The target is ferredoxin, a small iron-sulfur protein that carries electrons. The site addressed here is a patch of loops bordered by helices and strands, and the binder is a 117-residue nanobody (VHH).

Target sequence: MVKVTIDREGCISCEACWLLCPDFFEQNPNDELSQVTKPYRLGDDPAEGDAPASQEDCVREAADQCPVTVIFVED

Starting binder: QLQLVESGGGLVQAGGSLRLSCTASGSTNGMGWFRQGPGKEREFVAYIRISRGRIYYADSVKGRFTISRDNAKNTLYLQMNSLKSEDTAVYYCAAVALEGGRFRVVWGKGTRVTVSS

The two are predicted to dock like this:
């Protein structure tokens, strides 16, 4: 598993992360910013999650593609 | 493959104006402008989401720059007014688009803006 953190204040709602990795990232309906989906969210924190091996590749690609670099992946 | 072609860069005096253009060869989910000044990291300038027309600006350009889009021409614009020397940078167009079955952020090659004092 890898830990994923989103600096949601820096998110510009460009949609790249949840279009590329929809099982792990989603748009929060209230503020329209990126958040971790419930199955992977740590302690109900929309900014933090654990990605299992099956999601690791798309999560790393979402972090790499993020134009404002607000997605952080820790091994 | 999606192509993004920027134009409109050049040399301008401080206090002046320029309009940048970026034409996309296909559909996008959103488009934006980023810039990289000499010896600096790339920074966000402005972004527009197509589906809801939401517009975002960096604090450093708010009130001076205006992003807009002509949907019929697939063209993104950046109107830059009250230019300062600190706006000197290569300006990149970026878009979120479906390519080969996967969504990606696609980048243009950039257009240079130089603001002289």
């Amino acid at each position: 598993m890898v830990k994923v953190t989103i600096d949601r204040e820096g998110c510009i709602s460009c949609e790249a992360c949840w279009l590329l990795c929809p099982d792990f990232f989603e748009q929060n309906p209230n503020d329209e910013l990126s958040q971790v989906t419930k199955p992977y969210r740590l302690g109900d924190d929309p900014a933090e999650g654990d990605a299992p091996a099956s999601q690791e590749d798309c999560v790393r690609e979402a972090a790499d593609q993020c134009p404002v670099t607000v997605i952080f992946v820790e091994d | 493959q999606l192509q993004l072609v920027e134009s409109g860069g050049g040399l301008v005096q401080a206090g002046g104006s320029l309009r940048l253009s970026c034409t996309a060869s296909g559909s996008t989910n959103g488009m934006g402008w980023f810039r990289q000044g000499p010896g600096k990291e790339r920074e966000f300038v402005a972004y527009i989401r197509i589906s809801r027309g939401r517009i975002y600006y960096a604090d450093s350009v708010k009130g001076r720059f205006t992003i807009s889009r002509d949907n019929a021409k697939n063209t993104l614009y950046l109107q830059m007014n009250s230019l300062k020397s600190e706006d000197t940078a290569v300006y990149y167009c970026a878009a979120v688009a479906l390519e080969g079955g996967r969504f990606r952020v696609v980048w243009g090659k950039g257009t240079r803006v130089t603001v002289s004092s």

The site includes the target's loop from Cys11 to Glu15, the helical residues Ala16, Leu19 and Gln65, the strand residue Glu32, and another loop bearing Pro67 and Val68. Numbering is sequential along each chain rather than by an antibody scheme, and all mutations are in the binder. Every structure and outcome here is computed, and none is measured.

## Candidate 1

What does p.Tyr47Thr + p.Arg102Asn do to the starting design?

Result: Predicted binding is greatly reduced. In the starting binder, Tyr47 lies against target Ile12 and Cys14 and hydrogen-bonds to the Cys14 backbone, while Arg102 forms a salt bridge with target Glu61. The variant cannot be placed reliably, and neither mutation can be blamed alone.

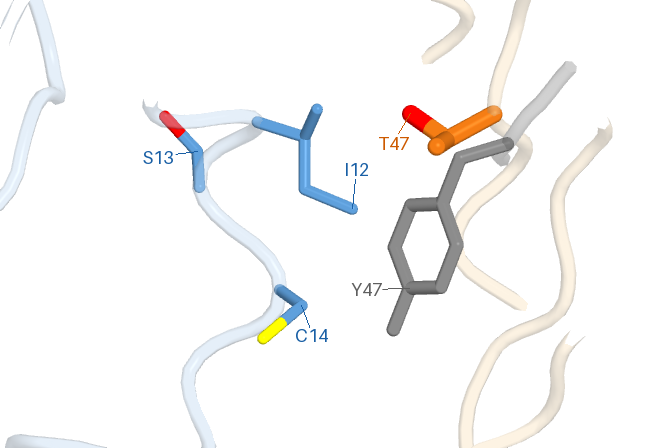
Position 47 in p.Tyr47Thr, with the old side chain gray, the new one orange, and target Ile12, Ser13 and Cys14 blue. In every panel, a dashed line is a polar contact in that particular model; the description keeps to bonds found in a majority of the models.

## Candidate 2

How does the starting design fare with p.Tyr56Arg + p.Arg102Tyr?

Result: The pair is predicted to be helpful. Binder Tyr56 rests on target Ser13, whereas Arg56 hydrogen-bonds to it and to the target's Cys11 backbone, and touches Ile12. Binder Val105 gains contact with target Pro67. These gains may outweigh the salt bridge lost at binder position 102, where tyrosine finds no lasting partner. Both mutations are carried forward.

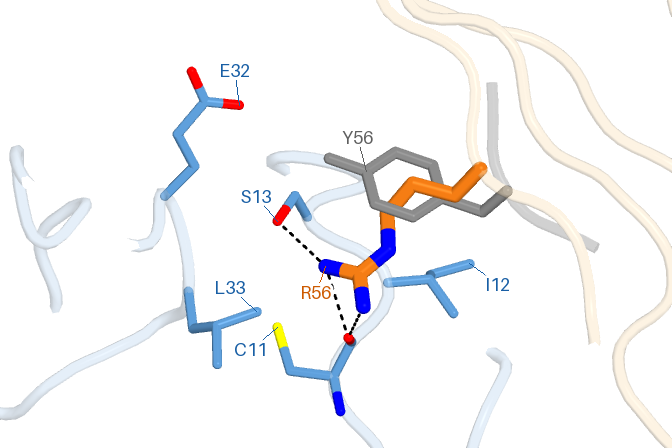
The p.Tyr56Arg mutation beside target Cys11, Ile12, Ser13 and Glu32.

## Candidate 3

What happens when p.Asn29Arg + p.Phe103Tyr is added?

Result: This candidate is expected to be a stronger binder. Both positions stay against target Leu19, and binder Arg29 adds a salt bridge to target Glu15. That charge pairing is a plausible contributor, though its effect is not isolated. Both mutations join the best design so far.

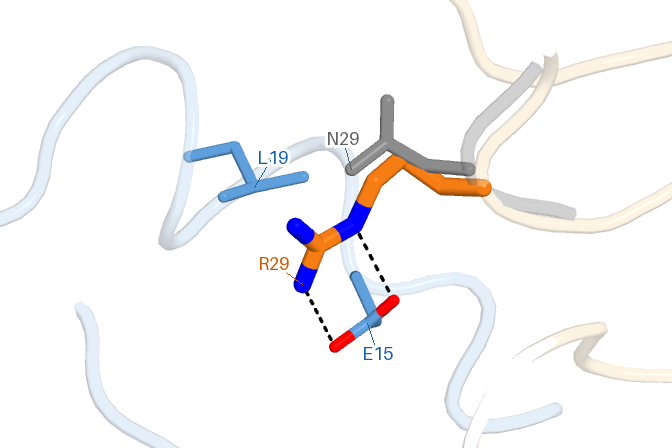
The p.Asn29Arg mutation with target Glu15 and Leu19.

## Candidate 4

How does p.Tyr47Met + p.Tyr103Ile compare with the best design so far?

Result: It is far less likely to bind, by the model. The binder gives up the aromatic rings that cover target Ile12 and Cys14 (Tyr47) and target Leu19 (Tyr103). No dependable complex emerges to show what the replacements do, and both tyrosines stay.

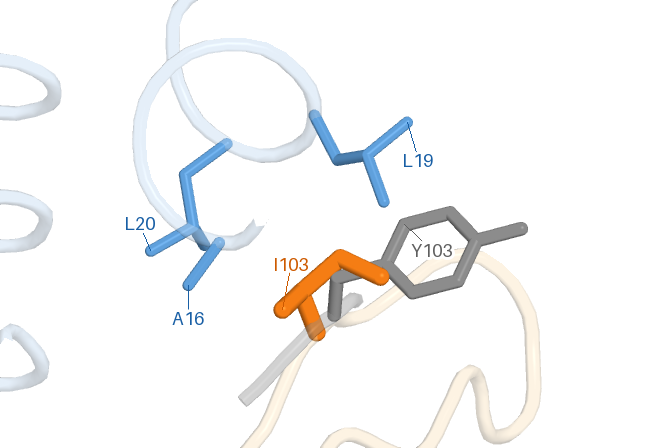
The p.Tyr103Ile mutation near target Ala16, Leu19 and Leu20.

## Candidate 5

What is the effect of p.Val96Ile alone?

Result: Predicted binding is reduced. Isoleucine touches target Cys14 and Ala16 just as valine does, but binder Val105 loses contact with target Pro67. The extra carbon may disturb a close fit, and valine stays.

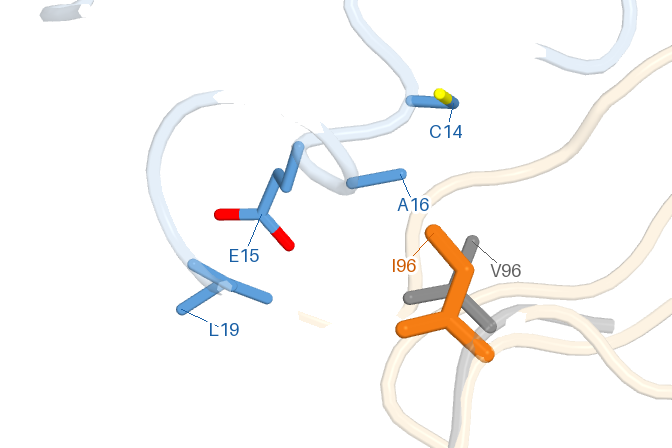
The p.Val96Ile mutation among target Cys14, Glu15, Ala16 and Leu19.

## Candidate 6

Where does p.Tyr47Met + p.Arg49Ile rank?

Result: It is far inferior by the score and is set aside. Methionine keeps tyrosine's contacts with target Ile12 and Cys14, while isoleucine keeps arginine's with target Glu15 and adds Ser13. Binder Ser51 and Arg52 gain hydrogen bonds to target Glu15 and Gln27, respectively. However, binder Val96 parts from target Cys14, and binder Val105 from target Pro67, suggesting that the new polar contacts do not make up for poorer packing.

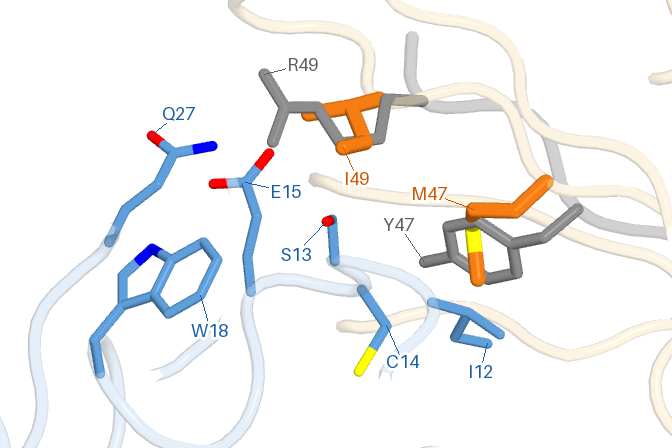
The p.Tyr47Met + p.Arg49Ile pair with target Ile12, Ser13, Cys14, Glu15 and Gln27.

## Candidate 7

What follows from p.Val96Tyr?

Result: The mutation is predicted to be very harmful. Binder Val96 sits against target Cys14 and Ala16, where a large ring probably lacks room, although the variant yields no reliable arrangement to confirm this. Valine is retained.

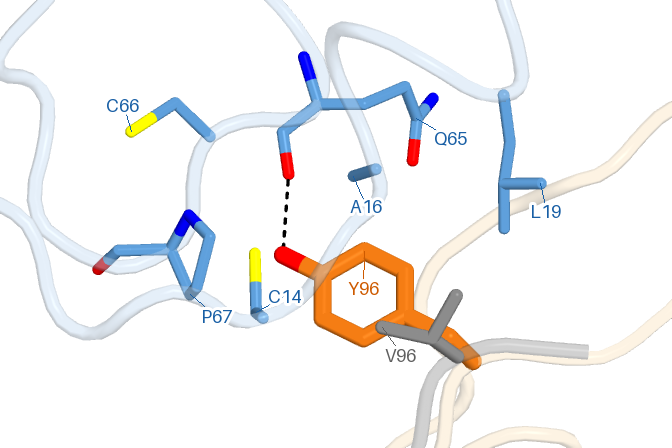
The p.Val96Tyr mutation amid target Cys14, Ala16, Leu19, Gln65 and Pro67.

## Candidate 8

How does the design respond to p.Val105Ser?

Result: It is expected to be a much weaker binder. Binder Val105 nestles against target Gln65 and Pro67, and its backbone hydrogen-bonds to Gln65. Serine keeps that bond and adds others to Gln65, but loses the packing. Binder Tyr103 and Arg104 newly touch target Leu20 and Gln65, respectively. Nonpolar contact seems to matter more here than extra hydrogen bonds, and valine stays.

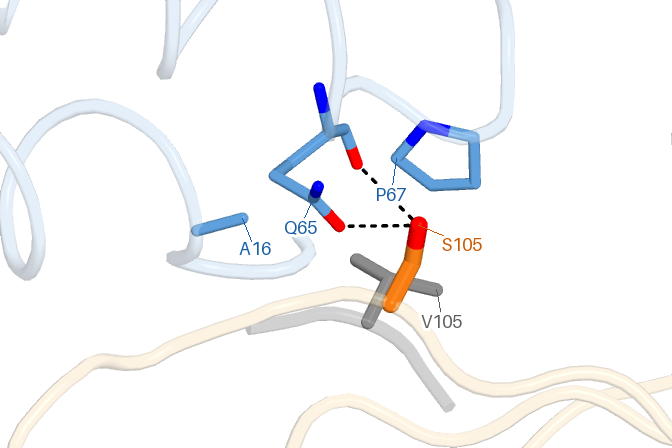
The p.Val105Ser mutation beside target Ala16, Gln65 and Pro67.

## Candidate 9

What does p.Arg54Lys + p.Tyr103Phe do?

Result: The candidate is less likely to bind, by the model, and is dropped. Binder Lys54 preserves the salt bridge to target Glu32 but not arginine's packing against it. Binder Phe103 meets target Leu19 as tyrosine does, so the contacts reveal no role for the missing hydroxyl. Either mutation could be responsible.

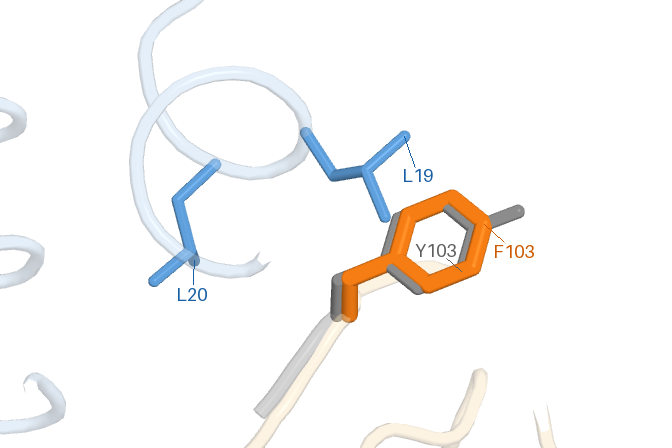
The p.Tyr103Phe mutation with target Leu19 and Leu20.

## Candidate 10

How does p.Arg56Pro affect the design?

Result: Predicted binding is improved. In the best design so far, binder Arg56 simply leans on target Ile12, and proline does the same. Nearby, binder Arg54 trades its salt bridge with target Glu32 for hydrogen bonds to target Ser13 and the Cys11 backbone, and binder Arg49 gains contact with Ser13. The compact, rigid proline may help its neighbours settle against this loop. It is carried forward.

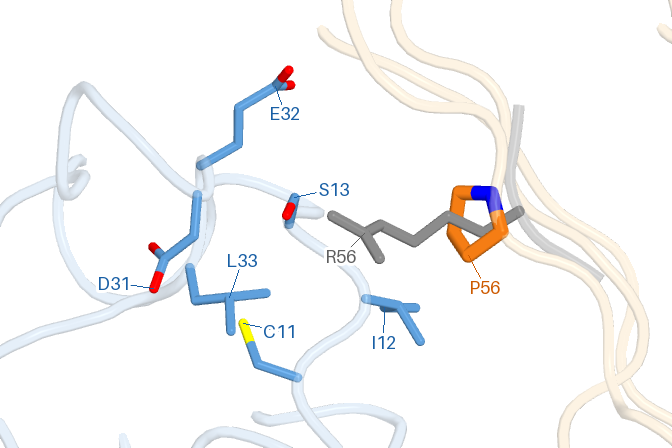
The p.Arg56Pro mutation near target Cys11, Ile12, Ser13 and Glu32.

## Candidate 11

What comes of p.Tyr47Gln + p.Ser51Tyr?

Result: The pair is predicted to be very harmful and is not kept. Binder Ser51 only grazes target Glu15, whereas binder Tyr47 covers target Ile12 and Cys14. Polar glutamine may suit that patch poorly, but with no trustworthy placement of the variant, added bulk at position 51 is also suspect.

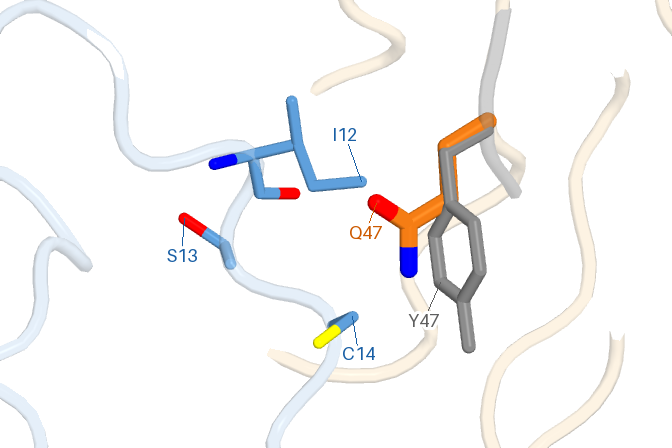
The p.Tyr47Gln mutation, overlaid on the earlier design's pose, with target Ile12, Ser13 and Cys14.

## Candidate 12

Where does p.Arg54Ser + p.Pro56Tyr stand?

Result: It is far inferior by the score and is discarded. Binder Ser54 loses arginine's hydrogen bonds to the target and scarcely reaches its Glu32. Binder Tyr56 keeps proline's contact with target Ile12, touches Ser13 and hydrogen-bonds to Glu32. Binder Arg49 switches its salt bridge from target Glu32 to Glu15. New hydrogen bonds from binder Tyr47 and Arg49 apparently do not compensate for the rearrangement.

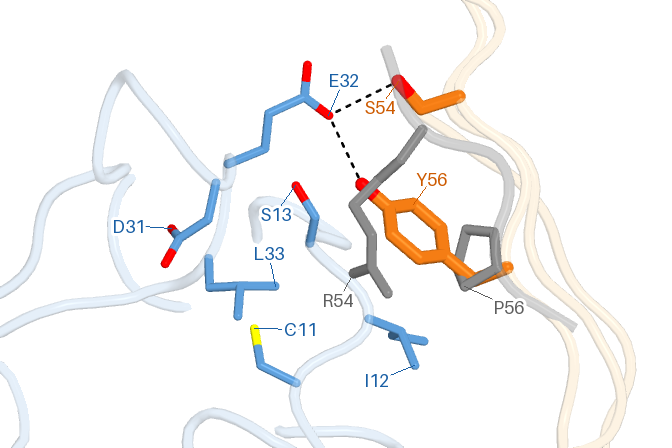
The p.Arg54Ser + p.Pro56Tyr pair beside target Cys11, Ile12, Ser13 and Glu32.

## Candidate 13

What happens with p.Gly53His + p.Arg104His?

Result: The candidate is expected to be a weaker binder and is not adopted. Before and after, binder positions 53 and 104 only brush target Glu32 and Gln65, respectively. Binder Arg54 loses some contact with target Ser13 and Glu32, while binder Tyr47 gains a hydrogen bond to the target's Cys14 backbone. These shifts do not clearly explain the result.

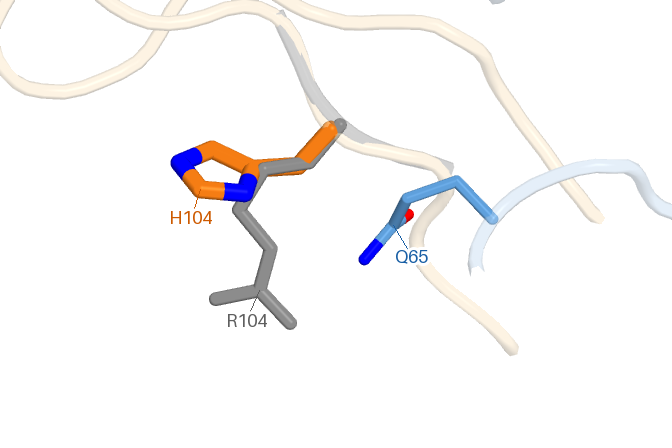
The p.Arg104His mutation next to target Gln65.

## Candidate 14

What does p.Arg49Ile do on its own?

Result: Predicted binding is reduced. Binder Arg49 lies along target Ser13 and Glu15 and forms a salt bridge with Glu32. The shorter, uncharged isoleucine hardly reaches the target, and binder Arg54 also loses contacts. Length and positive charge probably both suit this acidic area, and arginine stays.

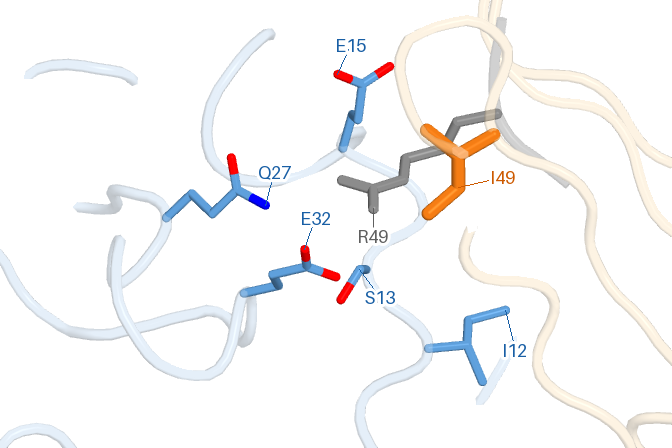
The p.Arg49Ile mutation among target Ser13, Glu15, Gln27 and Glu32.

## Candidate 15

How does p.Arg54Ser fare by itself?

Result: It is predicted to be harmless, ranking about level with the best design so far, which keeps Arg54. Serine gives up the hydrogen bonds to target Cys11 and Ser13 but bonds to target Glu32 through both backbone and side chain. This suggests that the large loss in candidate 12 comes from p.Pro56Tyr, alone or in combination with the serine.

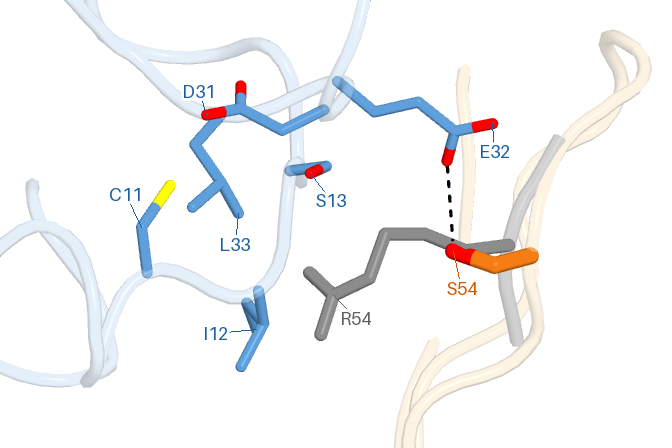
The p.Arg54Ser mutation with target Cys11, Ser13, Asp31 and Glu32.

## Candidate 16

What is the effect of p.Tyr47Leu + p.Arg54Trp?

Result: The candidate is much less likely to bind, by the model, and is rejected. It replaces both the ring on target Ile12 and Cys14 and the arginine bonded to target Cys11, Ser13 and Glu32, and no convincing complex results. Leucine may be a poor substitute for the ring, though tryptophan's bulk could also interfere.

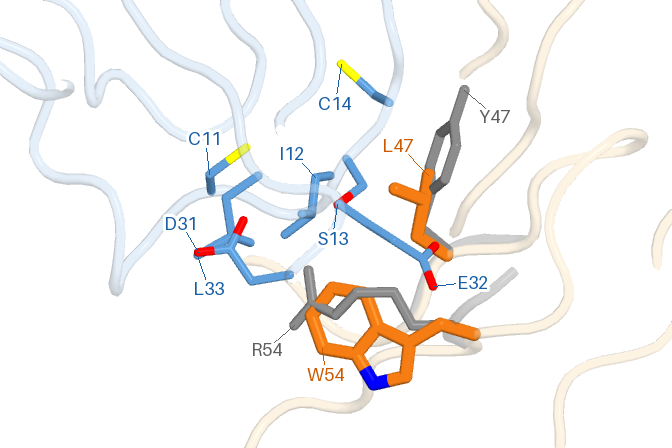
The p.Tyr47Leu + p.Arg54Trp pair, overlaid on the earlier design's pose, with target Cys11, Ile12, Ser13, Cys14 and Glu32.

## Candidate 17

How does p.Pro56Lys compare?

Result: It is inferior by the score, so proline stays. Lysine retains contact with target Ile12 and adds a hydrogen bond to the Cys11 backbone. Binder Arg54 leaves target Cys11 and Ser13 for its earlier salt bridge with Glu32, and binder Arg49 loses contact with Ser13. A long side chain at position 56 may compete with its neighbours for this loop.

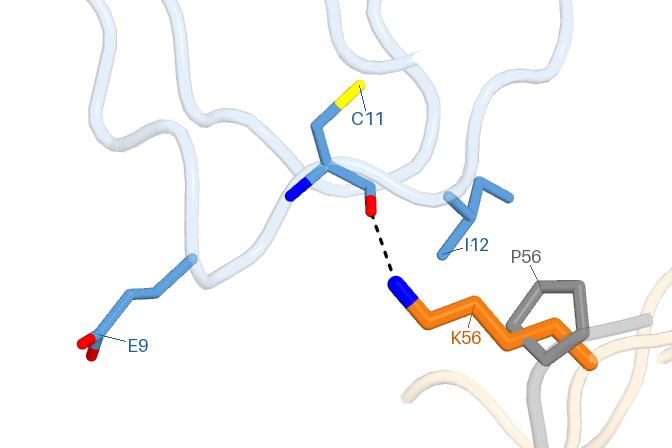
The p.Pro56Lys mutation near target Glu9, Cys11 and Ile12.

## Candidate 18

What does p.Val96Ile do now that the binder carries Pro56?

Result: It is again predicted to be harmful. Isoleucine keeps the contacts with target Cys14 and Ala16 and adds Glu15, but binder Arg54 loses some contact with target Cys11, Ser13 and Glu32. Extra bulk here may shift the wider interface, and valine remains.

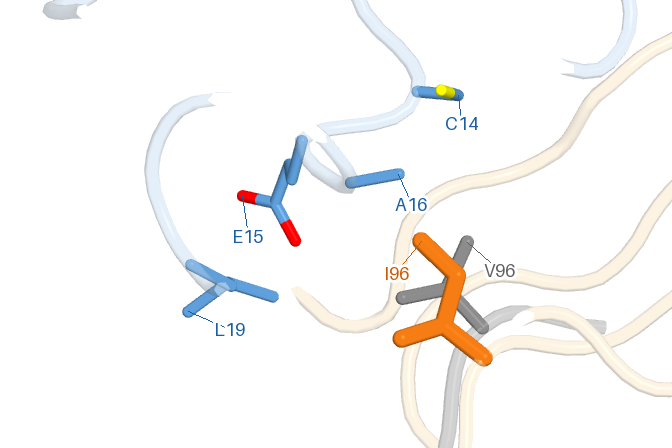
The p.Val96Ile mutation beside target Cys14, Glu15, Ala16 and Leu19.

## The overall best design

Candidate 10 ranks highest, differing from the start by p.Asn29Arg + p.Tyr56Pro + p.Arg102Tyr + p.Phe103Tyr. Its predicted binding is greatly improved over the start, and its modelled interface is moderately confident.

Final binder: QLQLVESGGGLVQAGGSLRLSCTASGSTRGMGWFRQGPGKEREFVAYIRISRGRIPYADSVKGRFTISRDNAKNTLYLQMNSLKSEDTAVYYCAAVALEGGYYRVVWGKGTRVTVSS

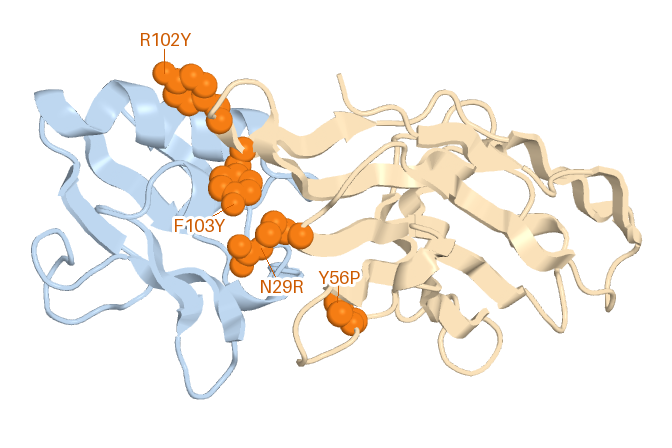
The whole final complex, with the target pale blue, the binder pale orange and the side chains that differ from the start as orange spheres.

## What does this target want from a binder?

The predictions favor a closely fitted nonpolar core. Binder Tyr47 covers target Ile12 and Cys14, and every candidate replacing it fares far worse, although each also carries another mutation. Binder Val96 suits target Cys14 and Ala16 better than the larger residues tried, and binder Val105 suits target Gln65 and Pro67 far better than serine. Binder Phe34, Phe44 and Trp107, which are never varied, add aromatic contact around target Ile12, Pro67 and Val68.

Around this core, the predictions favor binder Arg49 near target Glu15 and Glu32, and a compact proline at binder position 56 against target Ile12. Binder Arg29 and Tyr103 help as a pair, both touching target Leu19 while the arginine pairs with Glu15. Binder position 54 accepts arginine or serine, each hydrogen-bonding to target Glu32.

The changes to avoid, by the model, are removing the binder's ring at 47, enlarging 96, swapping Arg49 for a shorter nonpolar residue, placing a long or bulky side chain at 56, and trading the packing at 105 for hydrogen bonds.